The starting design is a 67-residue minibinder that lays its three helices against a largely hydrophobic surface of a type 12 methyltransferase from Gammaproteobacteria. The structures and binding effects described here, however plausible, are computed rather than measured.

Target: MSEHNDYYSHGRTELVAQLPVGSDACVLELGCGSGTTSILIKKEGKARELWGIEKFPDAAARARASNALDTLLEGDLEDLIDQLPKKHFTHIIAGDVLEHVVDPWDVCNRLNACLKSEGVFICSIPNIRNLSFILALLFKKRFEYKDSGVLDRTHLRFFARKDVHDLFANTGYSNITIGPVRPKKKLSYKIGKLLFGDLLTKGFLVLAKKGGA

Starting design: SEAAVLQLILDSIDDDDDDDDEESEEERKEREEVKAIFRRLQRSHRRRFGTSEEADLQFLRRVRLLR

Computed backbone of the complex, before any changes:
Amino acid sequence: MSEHNDYYSHGRTELVAQLPVGSDACVLELGCGSGTTSILIKKEGKARELWGIEKFPDAAARARASNALDTLLEGDLEDLIDQLPKKHFTHIIAGDVLEHVVDPWDVCNRLNACLKSEGVFICSIPNIRNLSFILALLFKKRFEYKDSGVLDRTHLRFFARKDVHDLFANTGYSNITIGPVRPKKKLSYKIGKLLFGDLLTKGFLVLAKKGGA
Amino acid sequence: SEAAVLQLILDSIDDDDDDDDEESEEERKEREEVKAIFRRLQRSHRRRFGTSEEADLQFLRRVRLLR
């Protein structure tokens, strides 16, 4: 098994795709892990300046070793926001981060101040309003925490589409787009989305622009 | 037909929407449980409303109301 290929296999390509190509982007990656997404951002030339925040020491050490990040802050996001420069970032990327935060409303509000005008918050968030959860609750009468997925034991906050919208709309963002994190071209997938909408969506891809009243 | 409507629903549930490397055994079991529930729901609907194409299409319309 080649460890060299793990960066390209585990990077969040769907999030990186939202960054403009060849830009002067100054990007903050929340929960950068071992740096696999950071490496992709730099490899694709999508950030002139790239910052990362990572809570876990082993992951942070690997992110440092990758040399993809210009600045890495090790620690809890909620504690570190005050150390971030104001009006500095063109983009914030947060792949499956906000569900682990105690107060995502406060975090999104405080991070808004760190974005430049017209800055964009890009993230993925699990969808609690999915068939697996709903049917288990309704027919199995269980609210069962697991080691992975939407009900991962480490998740603290749960969102449906409308709740994701309100999270950003009430914390200083506008032009909020919410879609499935990995849409597919297969006919069966498209028919499923027609039949079930969000009920078949395990995670949302969200773009929210700084601004609005 | 019966097979078409139920299969459409089951195929939609089977869709691999996962960017993770591999589906876990627990995820596979959850998906099979969801499919089993829909099979039971259709059988129940047919007992009440019959097995005609119109009854099956009504079942499909009711499933869509969950959206």
């Amino acid at each position: 098994m080649s460890e060299h290929n793990d960066y390209y296999s585990h990077g969040r390509t769907e999030l990186v795709a939202q960054l403009p190509v060849g830009s002067d982007a100054c990007v903050l990656e929340l929960g950068c892990g071992s740096g696999t997404t950071s490496i992709l951002i730099k490899k694709e030339g999508k950030a002139r300046e790239l910052w990362g925040i990572e809570k876990f020491p082993d992951a942070a050490a690997r992110a440092r070793a990758s040399n993809a990040l210009d600045t890495l802050l090790e620690g809890d996001l909620e504690d570190l926001i005050d150390q971030l420069p104001k009006k500095h970032f063109t983009h914030i990327i947060a792949g499956d981060v906000l569900e682990h935060v105690v107060d995502p409303w406060d975090v999104c509000n405080r991070l808004n101040a760190c974005l430049k005008s017209e800055g964009v918050f890009i993230c993925s968030i699990p969808n609690i309003r999915n068939l697996s959860f709903i049917l288990a609750l309704l027919f199995k009468k269980r609210f069962e925490y697991k080691d992975s997925g939407v009900l991962d034991r480490t998740h603290l906050r749960f969102f449906a589409r409308k709740d994701v919208h309100d999270l950003f709309a009430n914390t200083g963002y506008s032009n909020i787009t919410i879609g499935p994190v990995r849409p597919k071209k297969k006919l069966s997938y498209k028919i499923g989305k027609l039949l079930f909408g969000d009920l078949l969506t395990k995670g949302f891809l969200v773009l929210a622009k700084k601004g609005g009243a | 037909s019966e097979a078409a409507v139920l299969q459409l629903i089951l195929d939609s549930i089977d869709d691999d929407d996962d960017d993770d490397d591999e589906e876990s055994e627990e995820e596979r079991k959850e998906r099979e449980e969801v499919k089993a529930i829909f099979r039971r729901l259709q059988r129940s609907h047919r007992r009440r409303f019959g097995t005609s194409e119109e009854a099956d299409l009504q079942f499909l319309r009711r499933v869509r109301l969950l959206r």

Binder residues Leu8, Ile9 and Ser12 of helix 1, Leu60, Val63 and Arg64 of helix 3, and the terminal Arg67 gather around target Leu195 and Phe196. Helix 2 covers target Leu135 and pairs its glutamates with Lys140 and Lys146. Throughout, residues numbered above 67 belong to the target. Each design is built from the reference, the best design so far.

## Design 1: D15A, E30S

Asp15 in helix 1 only grazes the target around Ser188, while Glu30 in helix 2 forms a salt bridge with Lys146. If the binder takes on both edits, its engagement is predicted to improve, and this design becomes the reference. Ala15 rests against Ser188 and Tyr189, and its backbone hydrogen-bonds to Lys184. This closer fit may outweigh the lost salt bridges of Glu30 and Glu33.

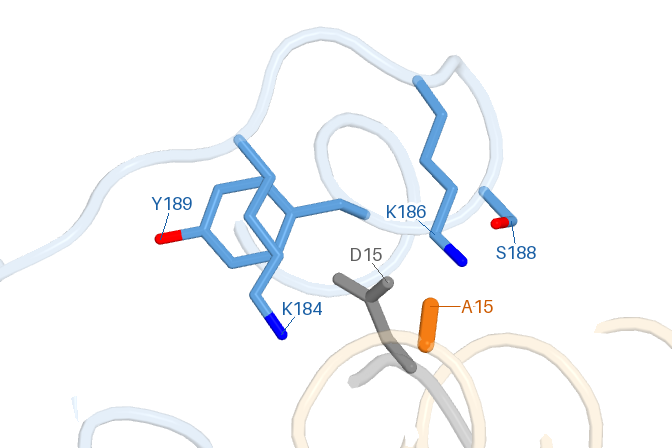
D15A beside target Lys184, Ser188 and Tyr189, with the old side chain gray, the new one orange and target residues blue. Only one of the repeated predictions is pictured each time, with dashes for its possible hydrogen bonds; the text follows the consensus of the predictions, so the two can differ.

## Design 2: A15W, I37R

Ala15 lies against Ser188 and Tyr189, and Ile37 in helix 2 against Leu135 and Phe139. Introducing these edits brings a steep decline in predicted binding. No reliable pose emerges, so crowding by tryptophan and repulsion between arginine and Lys140 remain conjectures.

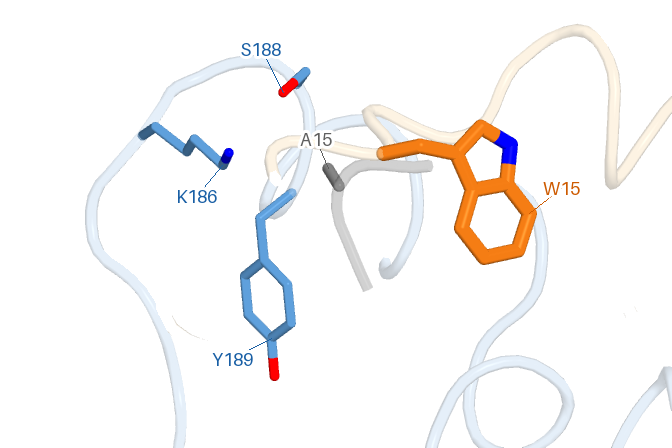
A15W, overlaid on the earlier pose, near target Lys186, Ser188 and Tyr189.

## Design 3: A15H, I37W

The same two residues, facing Tyr189 and Leu135, now both become aromatic. When this pair is modelled, the complex is about as stable as before, and the reference stands. His15 only brushes the target, whereas Trp37 meets Leu131 and Leu135. Gains and losses may cancel.

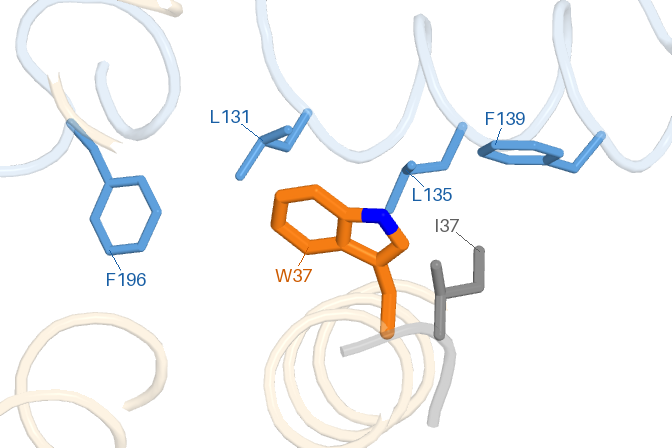
I37W among target Leu131, Leu135, Phe139 and Phe196.

## Design 4: L8D, R67L

Leu8 touches Ile191, and Arg67 lies on Leu195 and Phe196 with its backbone bonded to Arg129. In prediction, the variant looks like a far worse binder than the reference. Its placement is uncertain, but a charge beside Ile191 could be costly, as could losing the long arginine.

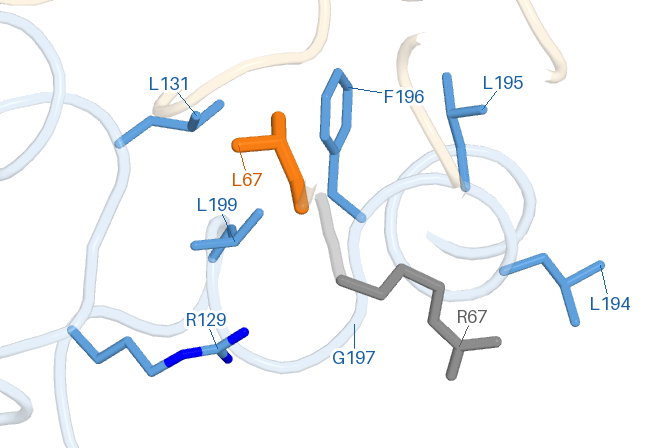
R67L, overlaid on the earlier pose, near target Arg129, Leu195 and Phe196.

## Design 5: S12E, L60R

Ser12 sits against Phe196, and Leu60 against Leu195. With these edits, engagement is expected to be severely impaired. No dependable pose results, plausibly because both edits put charge where the hydrophobic patch would strip it of water.

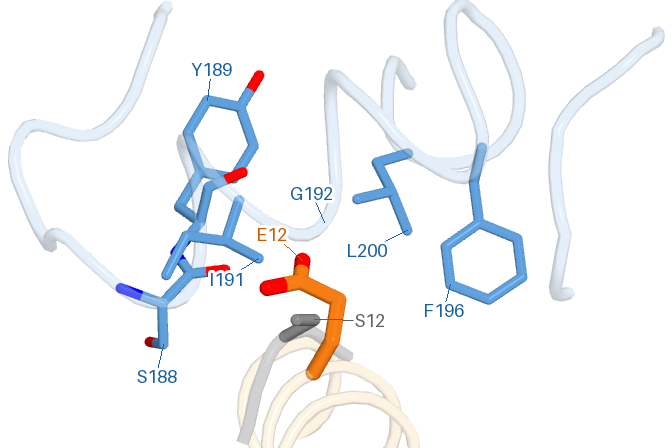
S12E near target Ile191, Gly192 and Phe196.

## Design 6: D16F, E33W, V63Y

Asp16 in helix 1 bonds to Lys184 through its backbone, Glu33 grazes Lys140, and Val63 contacts Phe196. Introduce the three aromatics and predicted binding declines. The binder finds no clear position, and any of the rings might be too bulky.

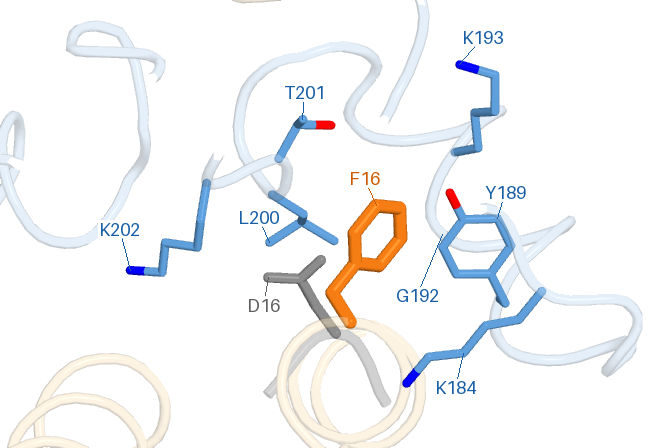
D16F near target Lys184, Tyr189 and Leu200.

## Design 7: E26Q, R67Y

Glu26 in helix 2 leans on Lys146, and Arg67 on Leu195 and Phe196. When both edits are modelled, the complex is greatly destabilized. Without a trustworthy pose, contacts cannot explain the loss.

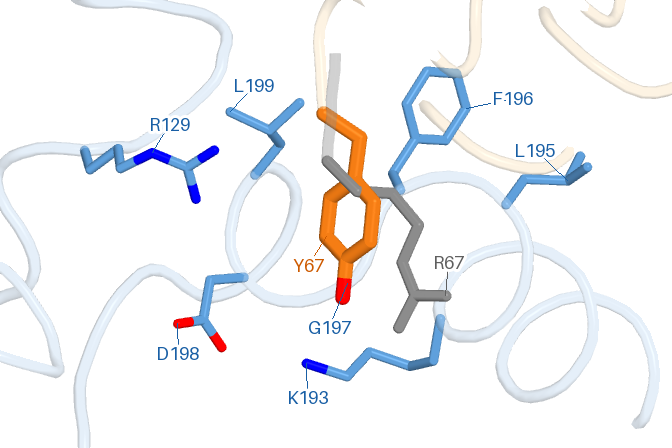
R67Y near target Arg129, Leu195 and Phe196.

## Design 8: D16A, R40T

Asp16 holds Lys184 by its backbone, while Arg40 in helix 2 sits near the similarly charged Lys140. The variant looks like a better binder in prediction and becomes the reference. Ala16 keeps the backbone bond and touches Leu200, Thr40 makes no lasting contact, and binder Asp18 and Asp19 pair with Lys186 and Lys184. Both nonpolar packing and relief of repulsion may contribute.

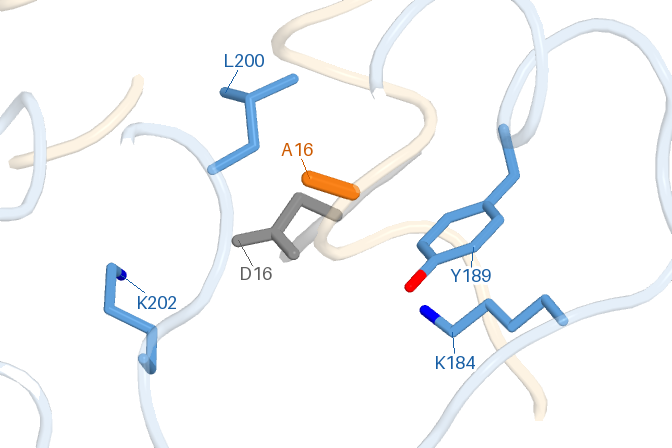
D16A beside target Lys184, Tyr189 and Leu200.

## Design 9: A3S, D17S, S30E

Ala3 has no stable target contact, loop residue Asp17 skims Lys184 and Lys202, and Ser30 skims Ser132. If the binder takes on all three edits, predicted engagement is enhanced, so they are carried forward. The Ser17 backbone bonds to Lys184, the restored Glu30 bridges to Lys146 and Lys202, and Ser3 stays free. The new bonds to lysines probably account for the gain.

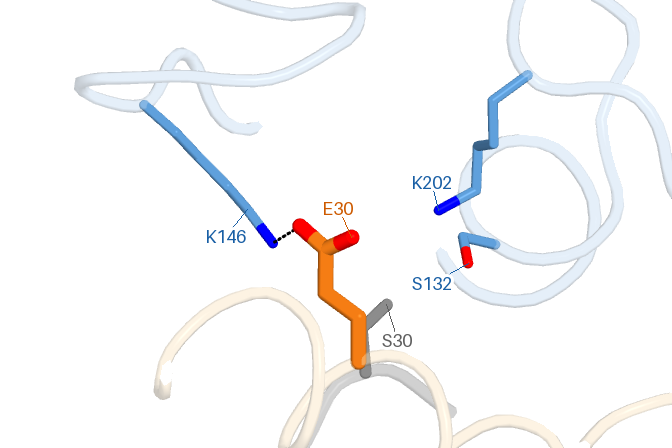
S30E beside target Ser132, Lys146 and Lys202.

## Design 10: A16L, D19P, R67L

Ala16 touches Tyr189 and Leu200, Asp19 in the loop now only grazes Lys184, and Arg67 covers Leu195 through Gly197. These edits produce a large decline in computed binding. Leu16 keeps the same partners and Pro19 brushes Lys186, but Leu67 moves to Leu199 and binder Leu66 loses its bond to Arg129. A poorly seated C-terminus is one possible cause.

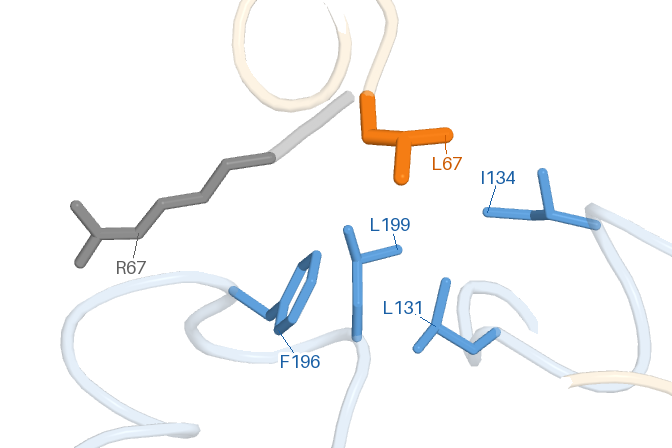
R67L near target Phe196 and Leu199, with the old binder overlaid on the new pose.

## Design 11: S12F, E30D, F38I

Ser12 lightly touches the surface around Gly192, Glu30 pairs with Lys146 and Lys202, and Phe38 in helix 2 meets Leu131, Leu135 and Phe196. Modelled together, the edits strongly destabilize the complex. No pose is convincing. Phenylalanine may not fit at position 12, although the other edits could also contribute.

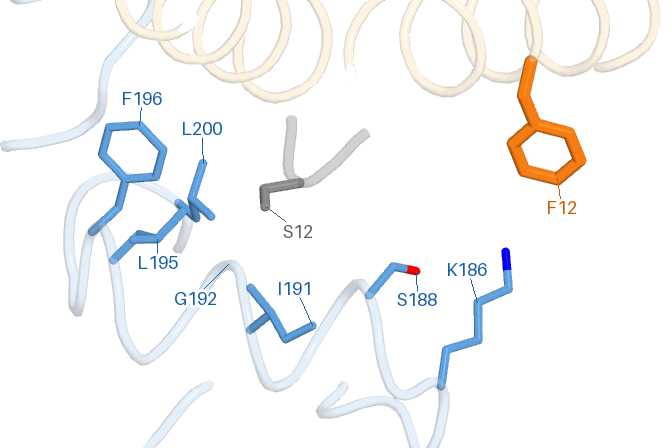
S12F, overlaid on the earlier pose, near target Gly192, Leu195 and Phe196.

## Design 12: I37D, F38L

Ile37 contacts Leu135, Phe139 and Lys140, next to Phe38 on the hydrophobic patch. The variant is predicted to be a better binder and becomes the reference. Asp37 forms a salt bridge with Lys140, Leu38 retains Leu135, and binder Ile13 and Leu60 reach Leu131 and Phe196, respectively. An acid seems to suit this edge of the patch, and the smaller leucine may let the helices repack.

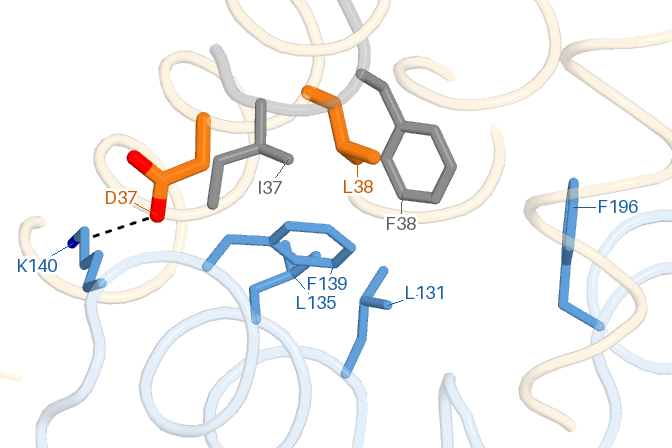
I37D and F38L beside target Leu135, Phe139 and Lys140.

## Design 13: D18W, R67D

Asp18 in the loop now pairs with Arg182, and Arg67 lies on Phe196 and Leu199. If the binder adopts these edits, engagement is expected to weaken. Trp18 rests on Val181 and Arg182, and Asp67 gains a salt bridge to Arg129. These contacts apparently fail to replace what the old residues provide.

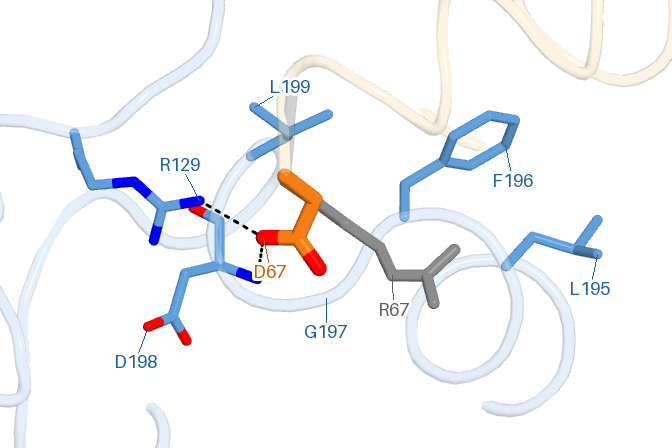
R67D beside target Arg129, Phe196, Asp198 and Leu199.

## Design 14: A16D, R64L

Ala16 touches Leu200, while Arg64 covers Leu195 and Phe196 and hydrogen-bonds to the Leu195 backbone. Introduce this pair and predicted binding falls. Asp16 pairs with Lys193, but Leu64 keeps only Phe196, and the loop loses its Ser17–Lys184 and Asp18–Arg182 links. These losses probably outweigh the gains.

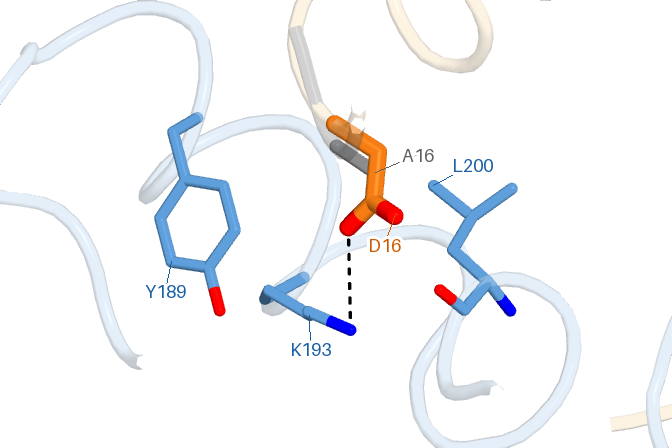
A16D beside target Tyr189, Lys193 and Leu200.

## Design 15: A16K, R67K

Lysines replace Ala16, which rests on Leu200, and Arg67, which rests on Phe196 and Leu199. The modelled complex is destabilized. Lys67 keeps the arginine's partners, but Lys16 approaches target Lys202 and the same loop links break, which suggests a cost from repulsion.

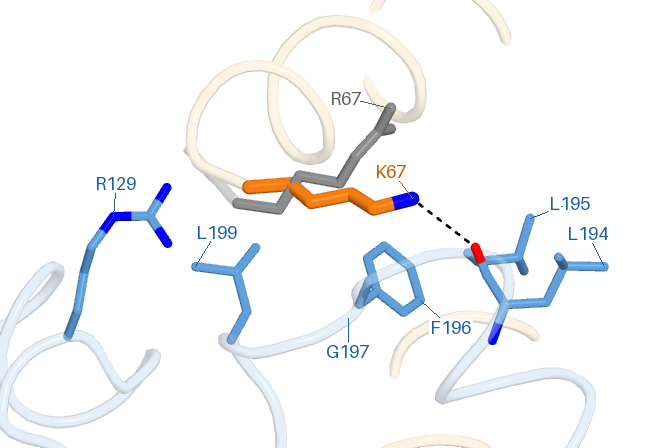
R67K beside target Arg129, Leu194, Phe196 and Leu199.

## Design 16: I9F, R67D

Ile9 and Arg67 both contact Phe196. In prediction, this variant looks much weaker than the reference. Phe9 stays on Phe196 and Asp67 again pairs with Arg129, yet binder Ser12, Ile13 and Ser17 lose contacts. The larger ring may displace helix 1.

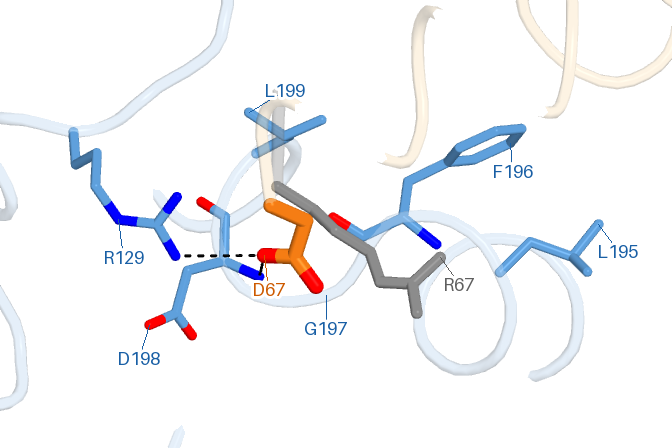
R67D near target Arg129, Phe196 and Gly197.

## Design 17: V34F, R64Y

Val34 in helix 2 touches Leu131 and Ser132, and Arg64 bonds to the Leu195 backbone. With both edits, predicted engagement is greatly impaired. The pose shifts: Phe34 reaches Leu135 and Phe196, Tyr64 lacks the backbone bond, and Leu8, Ser12 and Ile13 leave their partners. Added bulk may force a poorer arrangement.

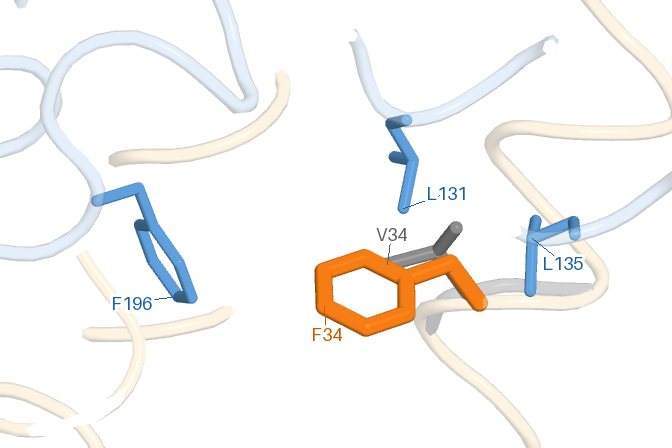
V34F near target Leu131, Leu135 and Phe196, with the old binder overlaid on the new pose.

## What the predictions favor

Design 12 ranks highest, with a confidently modelled interface and far better predicted binding than the start. It carries A3S, D15A, D16A, D17S, I37D, F38L and R40T.

Final design: SESAVLQLILDSIDAASDDDDEESEEERKEREEVKADLRTLQRSHRRRFGTSEEADLQFLRRVRLLR

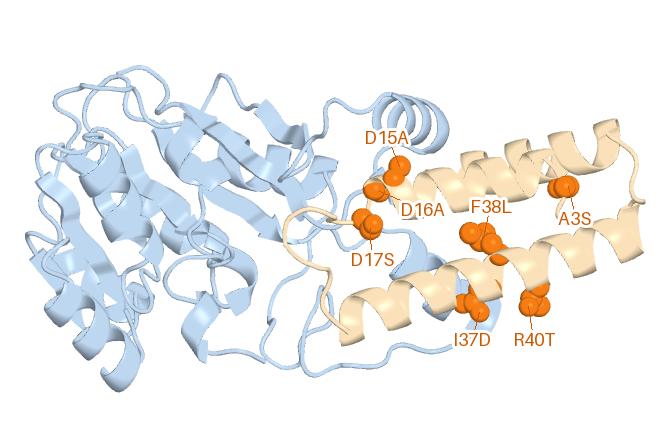
The final complex, with the target pale blue, the binder pale orange and side chains that differ from the start as orange spheres.

The predictions favor aliphatic side chains at binder positions 8, 9, 13, 34, 38, 60 and 63, covering target Leu131, Leu135, Leu195 and Phe196. They prefer small residues at 12 and 15–17, where the binder approaches Phe196, Tyr189 and Lys184 closely. Acids at 18, 30, 33 and 37 complement the basic rim of Arg182, Lys202 and Lys140, while arginines at 64 and 67 lie across the patch.

Designs that replace either arginine, put charge at 8, 12 or 60, or enlarge 12, 16 or 34 all rank lower, so such edits are best avoided. Because every design combines edits, each single-position preference remains an inference.